User: The target is RNA polymerase subunit sigma from Clostridiaceae, or possibly one domain of it: MAKKTLKINNKEFNFNMTNRTIIELDDIYGNAGTIFDGLMNGKKFFSNAVKLLSVSCVEKKWSFDEMVDTLSSTALYSEVPSLAMAVFLDYIGVDKKEKN

The starting binder is a nanobody, numbered sequentially along its chain: QVQLVESGGGLVQAGGSLRLSCAASGSISRFNILGWYRQAPGKQRELVAVIANRGFTRYADSVEGRSTISSDNAKNTVYLQLSSLKPEDTAVYYCNAIDIDFDGSIRREEYWGQGTQVTVSS

A model of the two together, with the target as the first chain:
């Protein structure tokens, strides 16, 4: 099972995408697909990772600006992109393949 | 359309190793996610490993530490190296490829191979 947590200011936060988080991405940014394309293809990689994580946090609603201002530079460069990818892969269901 | 053909399966004793290959009839660089899945008799198909764009990998807990997924774009081939094999690894192994289109909506094309049998004797 992939780790979907990040420690921010000595608190551990859990992240998970749901249908609601996709709708929130559409409402806030206009097109959730652009965010996913950026994650998969390395376009605006850091900003798209933060956008996805800000709506995916289980414990807290983050604004984009709040998350950017709260993250350490080490967390942004070394943890956030792979965490965002893990959260996305879980949502699209790579772990669970229905019998066709 | 892309065809995926698995090879490298067979009968192996417990503790042994195998490398499975999945040859694609076209370029594999178009796919966002390449993967290996397996299905034992009477069980649902389960993830073994995936490799996504930019080299992100994920392994099922049952094979983590003893499997490696990789791809070779020049040969249009995806590999799964399995080691320390157990009887519980006995299954048909399937190659999977996903091409996700993010334009306008999330649409995906998904391709499966026909499978290769791996049988691990005790």
């Amino acid at each position: 099972m992939a780790k979907k947590t990040l420690k921010i200011n000595n608190k551990e936060f859990n992240f998970n995408m749901t249908n609601r988080t996709i709708i929130e991405l559409d409402d806030i940014y206009g097109n959730a697909g652009t965010i996913f394309d950026g994650l998969m293809n390395g376009k605006k990689f850091f900003s798209n990772a933060v956008k996805l994580l800000s709506v995916s946090c289980v414990e807290k609603k983050w604004s984009f600006d709040e998350m950017v201002d709260t993250l350490s530079s080490t967390a942004l460069y070394s943890e956030v992109p792979s965490l965002a990818m893990a959260v996305f892969l879980d949502y699209i269901g790579v772990d669970k393949k229905e019998k066709n | 359309q892309v065809q995926l053909v698995e090879s490298g399966g067979g009968l192996v004793q417990a503790g042994g190793s195998l490398r499975l290959s999945c040859a694609a009839s076209g370029s594999i660089s178009r796919f966002n996610i390449l993967g290996w899945y397996r299905q034992a008799p009477g069980k649902q198909r389960e993830l073994v490993a995936v490799i996504a764009n930019r080299g992100f990998t994920r392994y099922a807990d049952s094979v983590e530490g003893r499997s490696t997924i990789s791809s070779d774009n020049a040969k249009n081939t995806v590999y799964l190296q399995l080691s320390s094999l157990k009887p519980e690894d006995t299954a048909v192994y399937y190659c999977n490829a996903i091409d996700i289109d993010f334009d306008g909506s999330i649409r995906r094309e998904e391709y499966w191979g026909q499978g290769t049998q791996v049988t691990v004797s005790s």

Where does it sit?

Expert: It covers a helical face of the target, including F36, M40, M85, F88 and L89, and reaches the tail around D95 and K97. All structures and binding changes here come from a model's assessment of each variant's interface, not from measurement.

User: Changes are always to the binder. Its CDR2 R58 forms salt bridges with target D90 and D95, while in CDR3, F102 packs against F36, M40 and F88, and E110 pairs with K97. What do R58H, F102N and E110T do to the complex?

Expert: They are predicted to weaken it greatly, leaving no reliable pose. Losing an aromatic anchor and charge pairs together is probably too much, though the blame can't be divided.

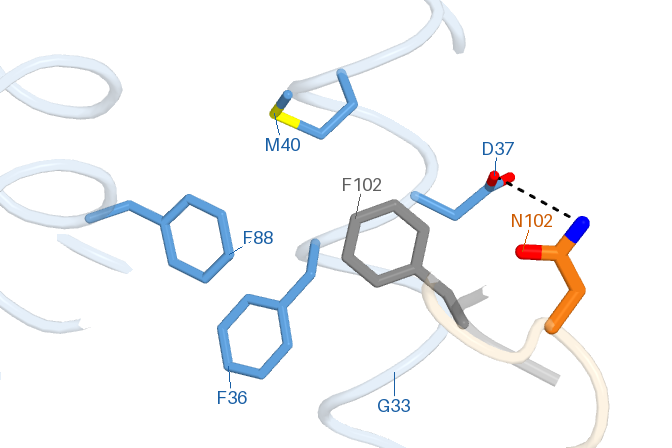
F102N by target F36, M40 and F88, with the old side chain gray, the new one orange and target residues blue. Each close-up shows one of several predicted models, with close polar atoms joined by dashes; the text goes by what most predictions agree on, which may be fewer bonds.

User: In CDR2, R54 rests on target G42 and F45, and F56 on S82, M85, A86 and L89. How would affinity compare with R54N and F56Y?

Expert: Predicted affinity is higher, so this becomes the working design. N54 hydrogen-bonds to the target backbone at L39 and M40 and packs on M40 and M85, while Y56 keeps most of the old ring's contacts. The short amide may suit that backbone, though neither change is tried alone.

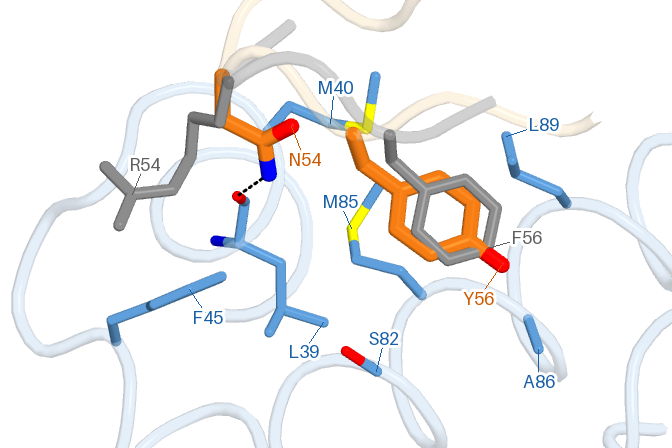
R54N and F56Y near target L39, M40, M85 and L89.

User: N32 in CDR1 grazes target M40, and I98 in CDR3 grazes K97. How do N32D and I98R fare against the working design?

Expert: They probably underperform it. D32 packs on M40 and R98 brushes I92 and G93, but the binder shifts, and its framework Y37 and L47 lose packing on the tail. A positive charge introduced near K97 may contribute.

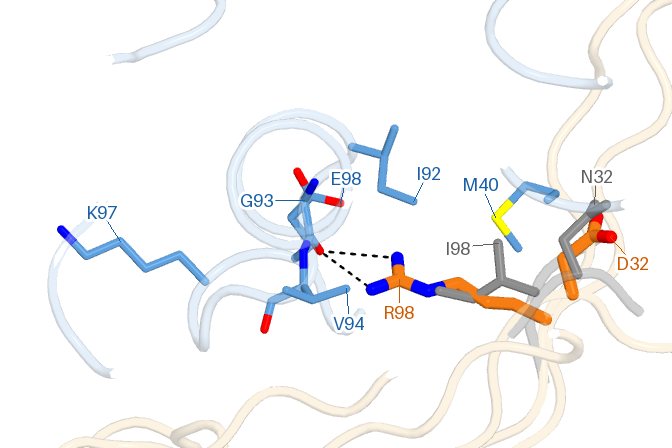
N32D and I98R near target M40, I92, G93 and K97.

User: Y56 lies on target S82, M85 and L89. R58 has its salt bridges and a hydrogen bond to the A86 backbone. Would Y56M with R58I be preferred?

Expert: No, the working design is predicted to bind far better. M56 leaves L89 for F45 and P81, and I58 packs on A86 and L89. Greasy contacts apparently don't make up for the ring and polar bonds.

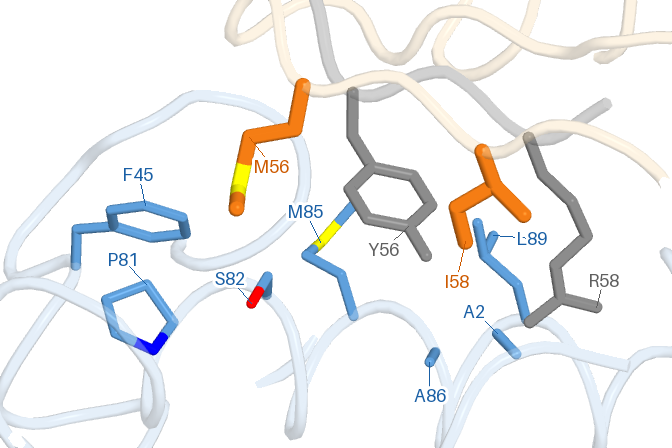
Y56M and R58I by target F45, P81, M85, A86 and L89.

User: V50 in CDR2 just reaches target L89 and V94, beside Y56's patch. Would V50F and Y56R be worth keeping?

Expert: No, predicted binding falls steeply, and no dependable pose emerges. Phenylalanine may crowd the interface, and arginine brings charge onto a largely nonpolar surface.

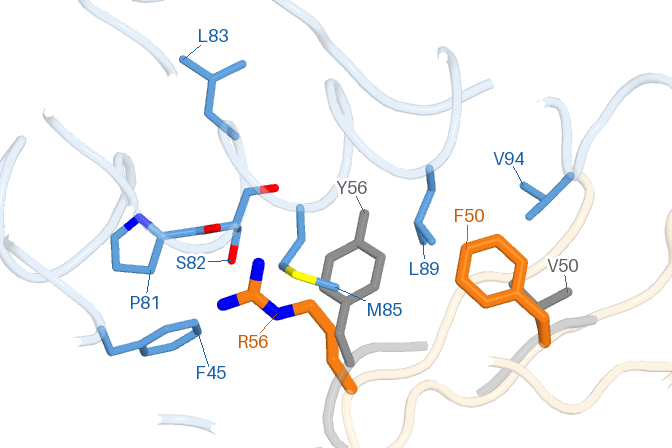
V50F and Y56R overlaid on the working design's pose, near target M85, L89 and V94.

User: N53 in CDR2 hydrogen-bonds to target N41, F102 spans G33, F36, D37, M40 and F88, and CDR3's I106 has no stable partner. What do N53D, F102L and I106V do?

Expert: They weaken the modelled complex. V106 reaches F36, but D53 loses the hydrogen bond and L102 holds only F36 and D37. Leucine probably covers this broad patch less well than a ring.

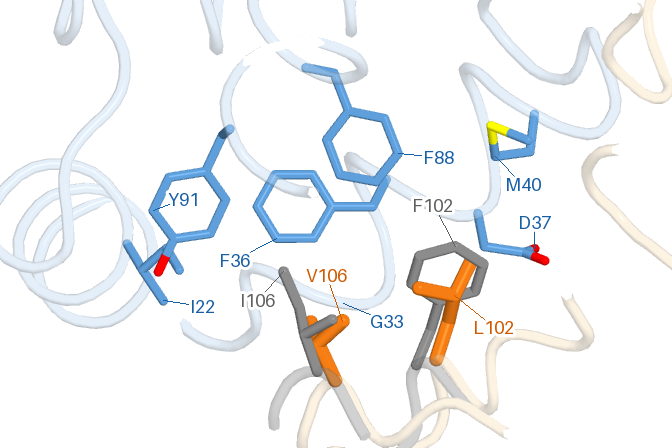
F102L and I106V by target F36, D37, M40 and F88.

User: Imagine N53R, at that same N41 contact, with D101G, at a CDR3 position lacking any consistent contact. How would affinity compare?

Expert: Predicted affinity is roughly unchanged, so the working design stays. R53 keeps the bond to N41, and G101 grazes D37. The binder's backbone at F102 and D103 now bonds to D37, but F102 loses packing on D37 and M40, so the effects may cancel.

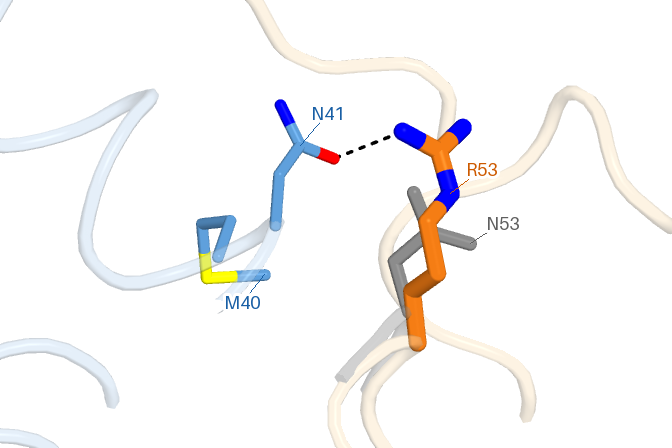
N53R beside target M40 and N41.

User: N54 bonds to the target backbone at L39 and M40, and R58 still pairs with D90 and D95. How do N54V and R58T fare?

Expert: They probably do worse than the working design. V54 turns to N41 and F45, and T58 only skims A2. Both give up polar bonds, which plausibly explains the decline.

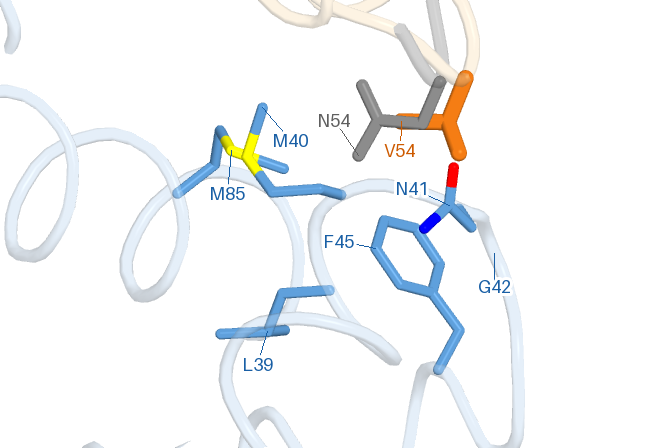
N54V near target L39, M40, N41 and F45.

User: R108 in CDR3 bonds to the backbone of target I92 and sits near K97. Would R108T be preferred along with R58E, which reverses the charge facing D90 and D95?

Expert: Yes, the pair is predicted to bind better and becomes the working design. E58 packs on A2, without the salt bridges, and T108 makes no lasting contact. Relieving repulsion between R108 and K97 may help, but the contacts don't fully explain the gain.

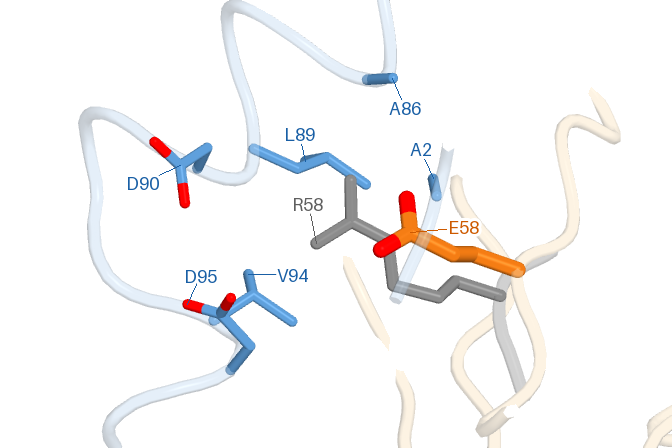
R58E near target A2, D90 and D95.

User: N54 still bonds to target L39 and packs on M40 and M85, while CDR2's Y59 brushes M1. Would N54V with Y59V be worth keeping?

Expert: No, predicted binding declines. V59 still brushes M1, and V54 again moves to N41 and F45. Both designs with valine at 54 suffer, suggesting that the amide's backbone bond matters.

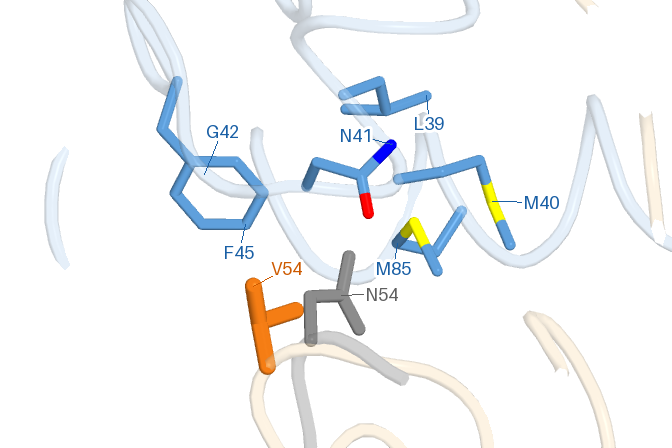
N54V by target L39, M40, F45 and M85.

User: N53 touches target M40 and bonds to N41, I106 now rests on F36, and E110 pairs with K97. What do N53K, I106L and E110D do?

Expert: They strengthen the predicted complex, and all carry forward into the working design. K53 only grazes M40 and N41, D110 keeps the salt bridge, and L106 contacts F36, F88 and Y91. Leucine's fit among those rings is a plausible reason, though it isn't isolated.

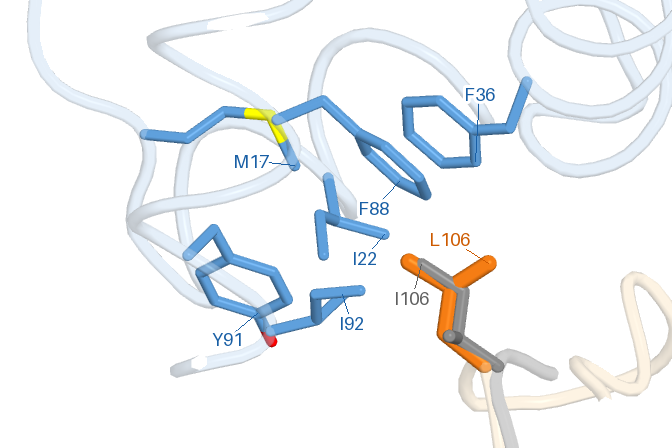
I106L among target F36, F88 and Y91.

User: I33 in CDR1 packs on target M40 and L89, and K53 lightly touches M40 and N41. How would affinity compare with I33Y and K53T?

Expert: It is expected to be much lower. T53 sits much as lysine does, but Y33 trades M40 for V94, and the binder's I100 and L106 lose target F88. The larger ring may disturb the neighboring packing.

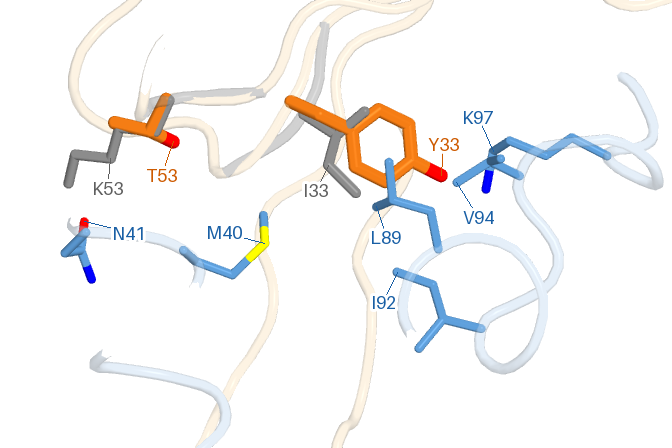
I33Y and K53T near target M40, N41, L89 and V94.

User: N54 holds the target's L39 backbone, Y56 covers M85 and L89, and F102 covers F36 and M40. How do N54D, Y56L and F102L fare?

Expert: They probably fall far short, and the model finds no convincing pose. Both rings are gone, and aspartate can't donate a side-chain hydrogen bond as asparagine does. Any of these could contribute.

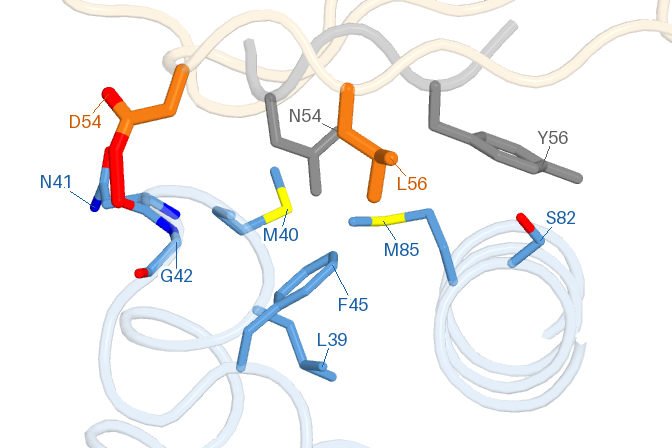
N54D and Y56L near target L39, M40, S82 and M85.

User: N32 and I33 both touch target M40, and I33 also touches L89. Would N32T with I33F be preferred?

Expert: No, the predictions favor the working design. T32 keeps M40, but F33 leaves it for F88, which the binder's L106 loses. As with tyrosine, a ring at 33 seems to compete with CDR3's packing.

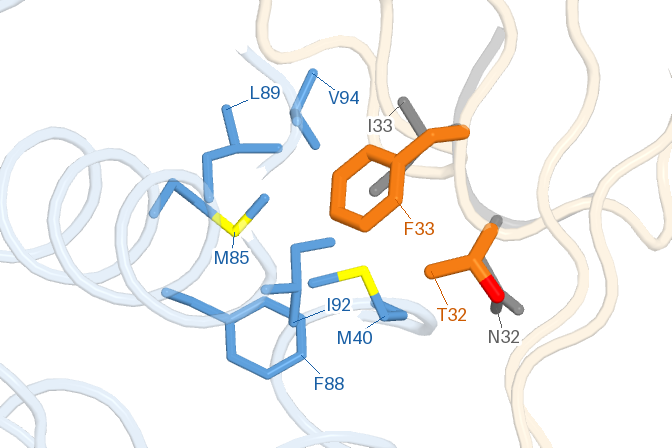
N32T and I33F by target M40, F88 and L89.

User: I100 in CDR3 packs on target F88, and N32 on M40. Would N32L and I100W be worth adopting?

Expert: No, modelled binding drops. L32 keeps M40 and W100 adds I92, but F102 loses target G33 and L106 loses F88. Tryptophan may push its neighbors aside.

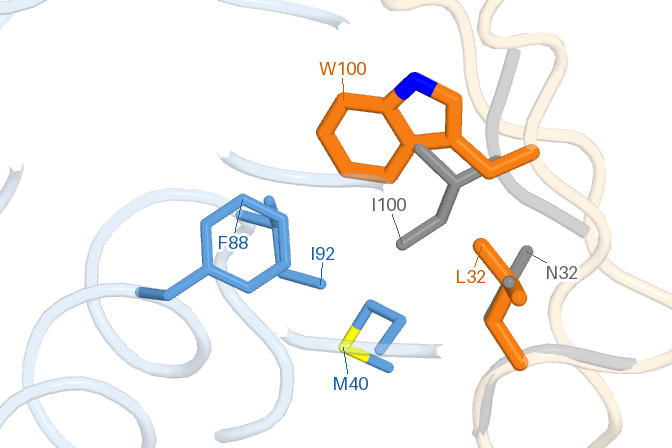
N32L and I100W by target M40, F88 and I92.

User: D110 forms the salt bridge with target K97, and N32 lies against M40. What do N32E and D110P do to the complex?

Expert: They are predicted to weaken it sharply. E32 stays on M40, but P110 lets go of K97, the pose moves, and framework Y37 and R45 lose packing on the tail. Proline removes the charge and may also distort the end of CDR3.

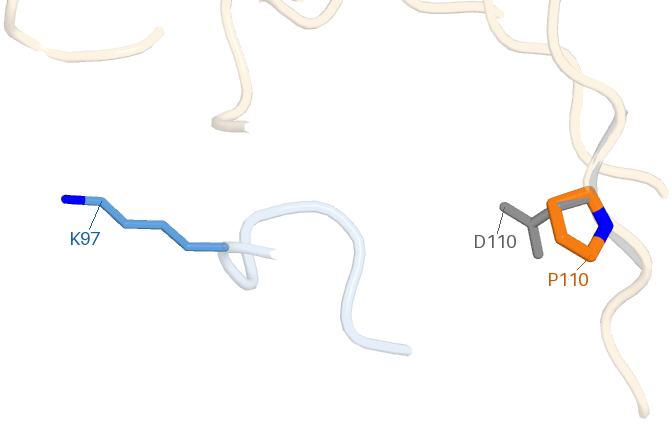
D110P beside target K97.

User: I33 sits on target M40 and L89, with V50 skimming L89 and V94. How would affinity compare with I33G and V50A?

Expert: Predicted affinity is far lower, with no trustworthy pose. Shrinking both probably leaves a gap over L89, and glycine may loosen CDR1.

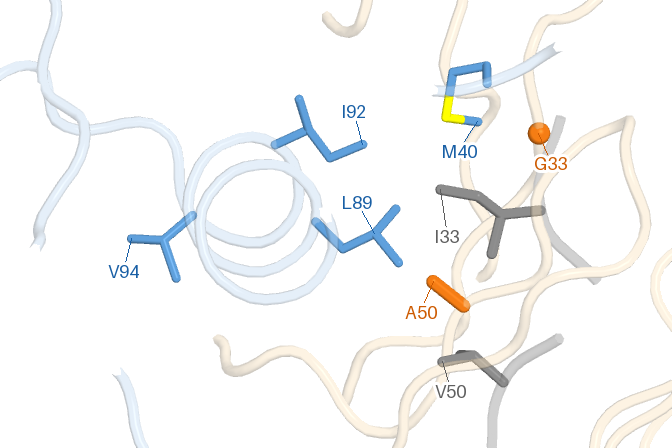
I33G and V50A near target M40, L89 and V94.

User: N54 bonds to target L39, E58 touches A2, and L106 meets F36, F88 and Y91. How do N54S, E58R and L106F fare?

Expert: They probably underperform the working design. R58 regains its salt bridges and F106 swaps Y91 for I22, but S54 loses L39, bonding to M40 only through its backbone, and packing on the tail thins. The restored bridges apparently can't offset those losses.

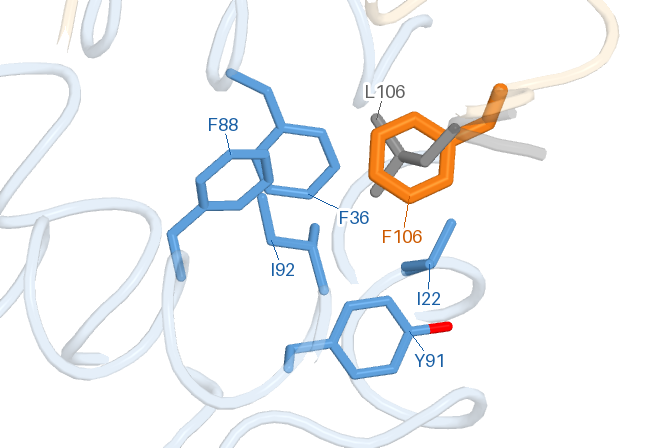
L106F among target I22, F36, F88 and Y91.

User: Take N54S, at the same L39 contact, with I100F, where isoleucine touches target F88. Would that be preferred?

Expert: No, it is predicted to bind much worse. F100 spreads over M40, F88 and I92, while S54 again loses L39 and M85. Serine may be too short and the ring too bulky, though the contacts leave the size of the drop unexplained.

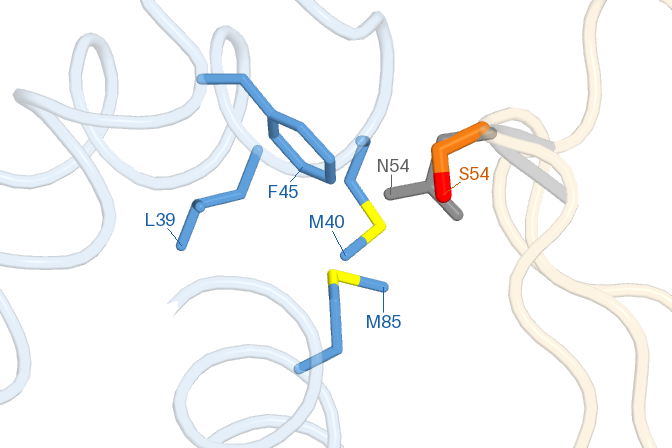
N54S near target L39, M40 and M85.

User: Which design is best overall, and what does this target want?

Expert: The best carries N53K, R54N, F56Y, R58E, I106L, R108T and E110D. It has a confidently modelled interface and is predicted to bind far better than the start.

Its sequence is: QVQLVESGGGLVQAGGSLRLSCAASGSISRFNILGWYRQAPGKQRELVAVIAKNGYTEYADSVEGRSTISSDNAKNTVYLQLSSLKPEDTAVYYCNAIDIDFDGSLRTEDYWGQGTQVTVSS

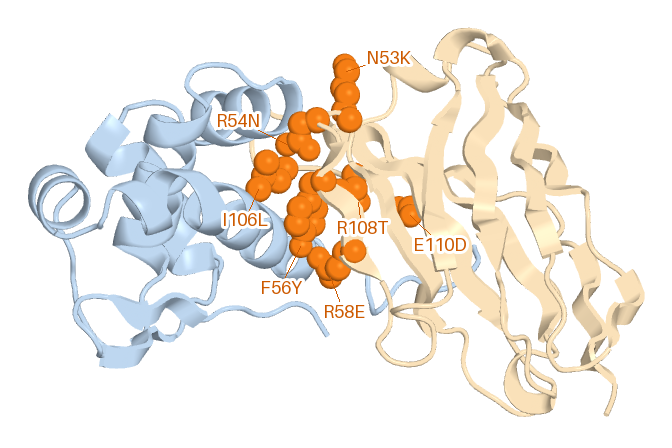
The whole final complex, with the target pale blue, the binder pale orange and side chains that differ from the start as orange spheres.

Expert: The predictions favor aromatic rings at binder positions 56, over target M85 and L89, and 102, over F36 and M40. Between them they favor medium-sized aliphatic side chains: isoleucine at 33 on M40 and L89, isoleucine at 100 on F88, and leucine at 106 among F36, F88 and Y91. Asparagine at 54 suits the exposed L39 backbone, and an acid at 110 pairs with K97 while framework Y37, R45 and W112 hold the tail. Position 53 appears more tolerant, and the salt bridges from 58 seem dispensable, at least alongside R108T.

They disfavor rings at 33 or 100, shrinking 33 and 50 together, replacing the rings at 56 or 102, valine, serine or aspartate at 54, proline at 110, and possibly positive charge near K97. Since the changes come in groups, each single-position preference is an inference.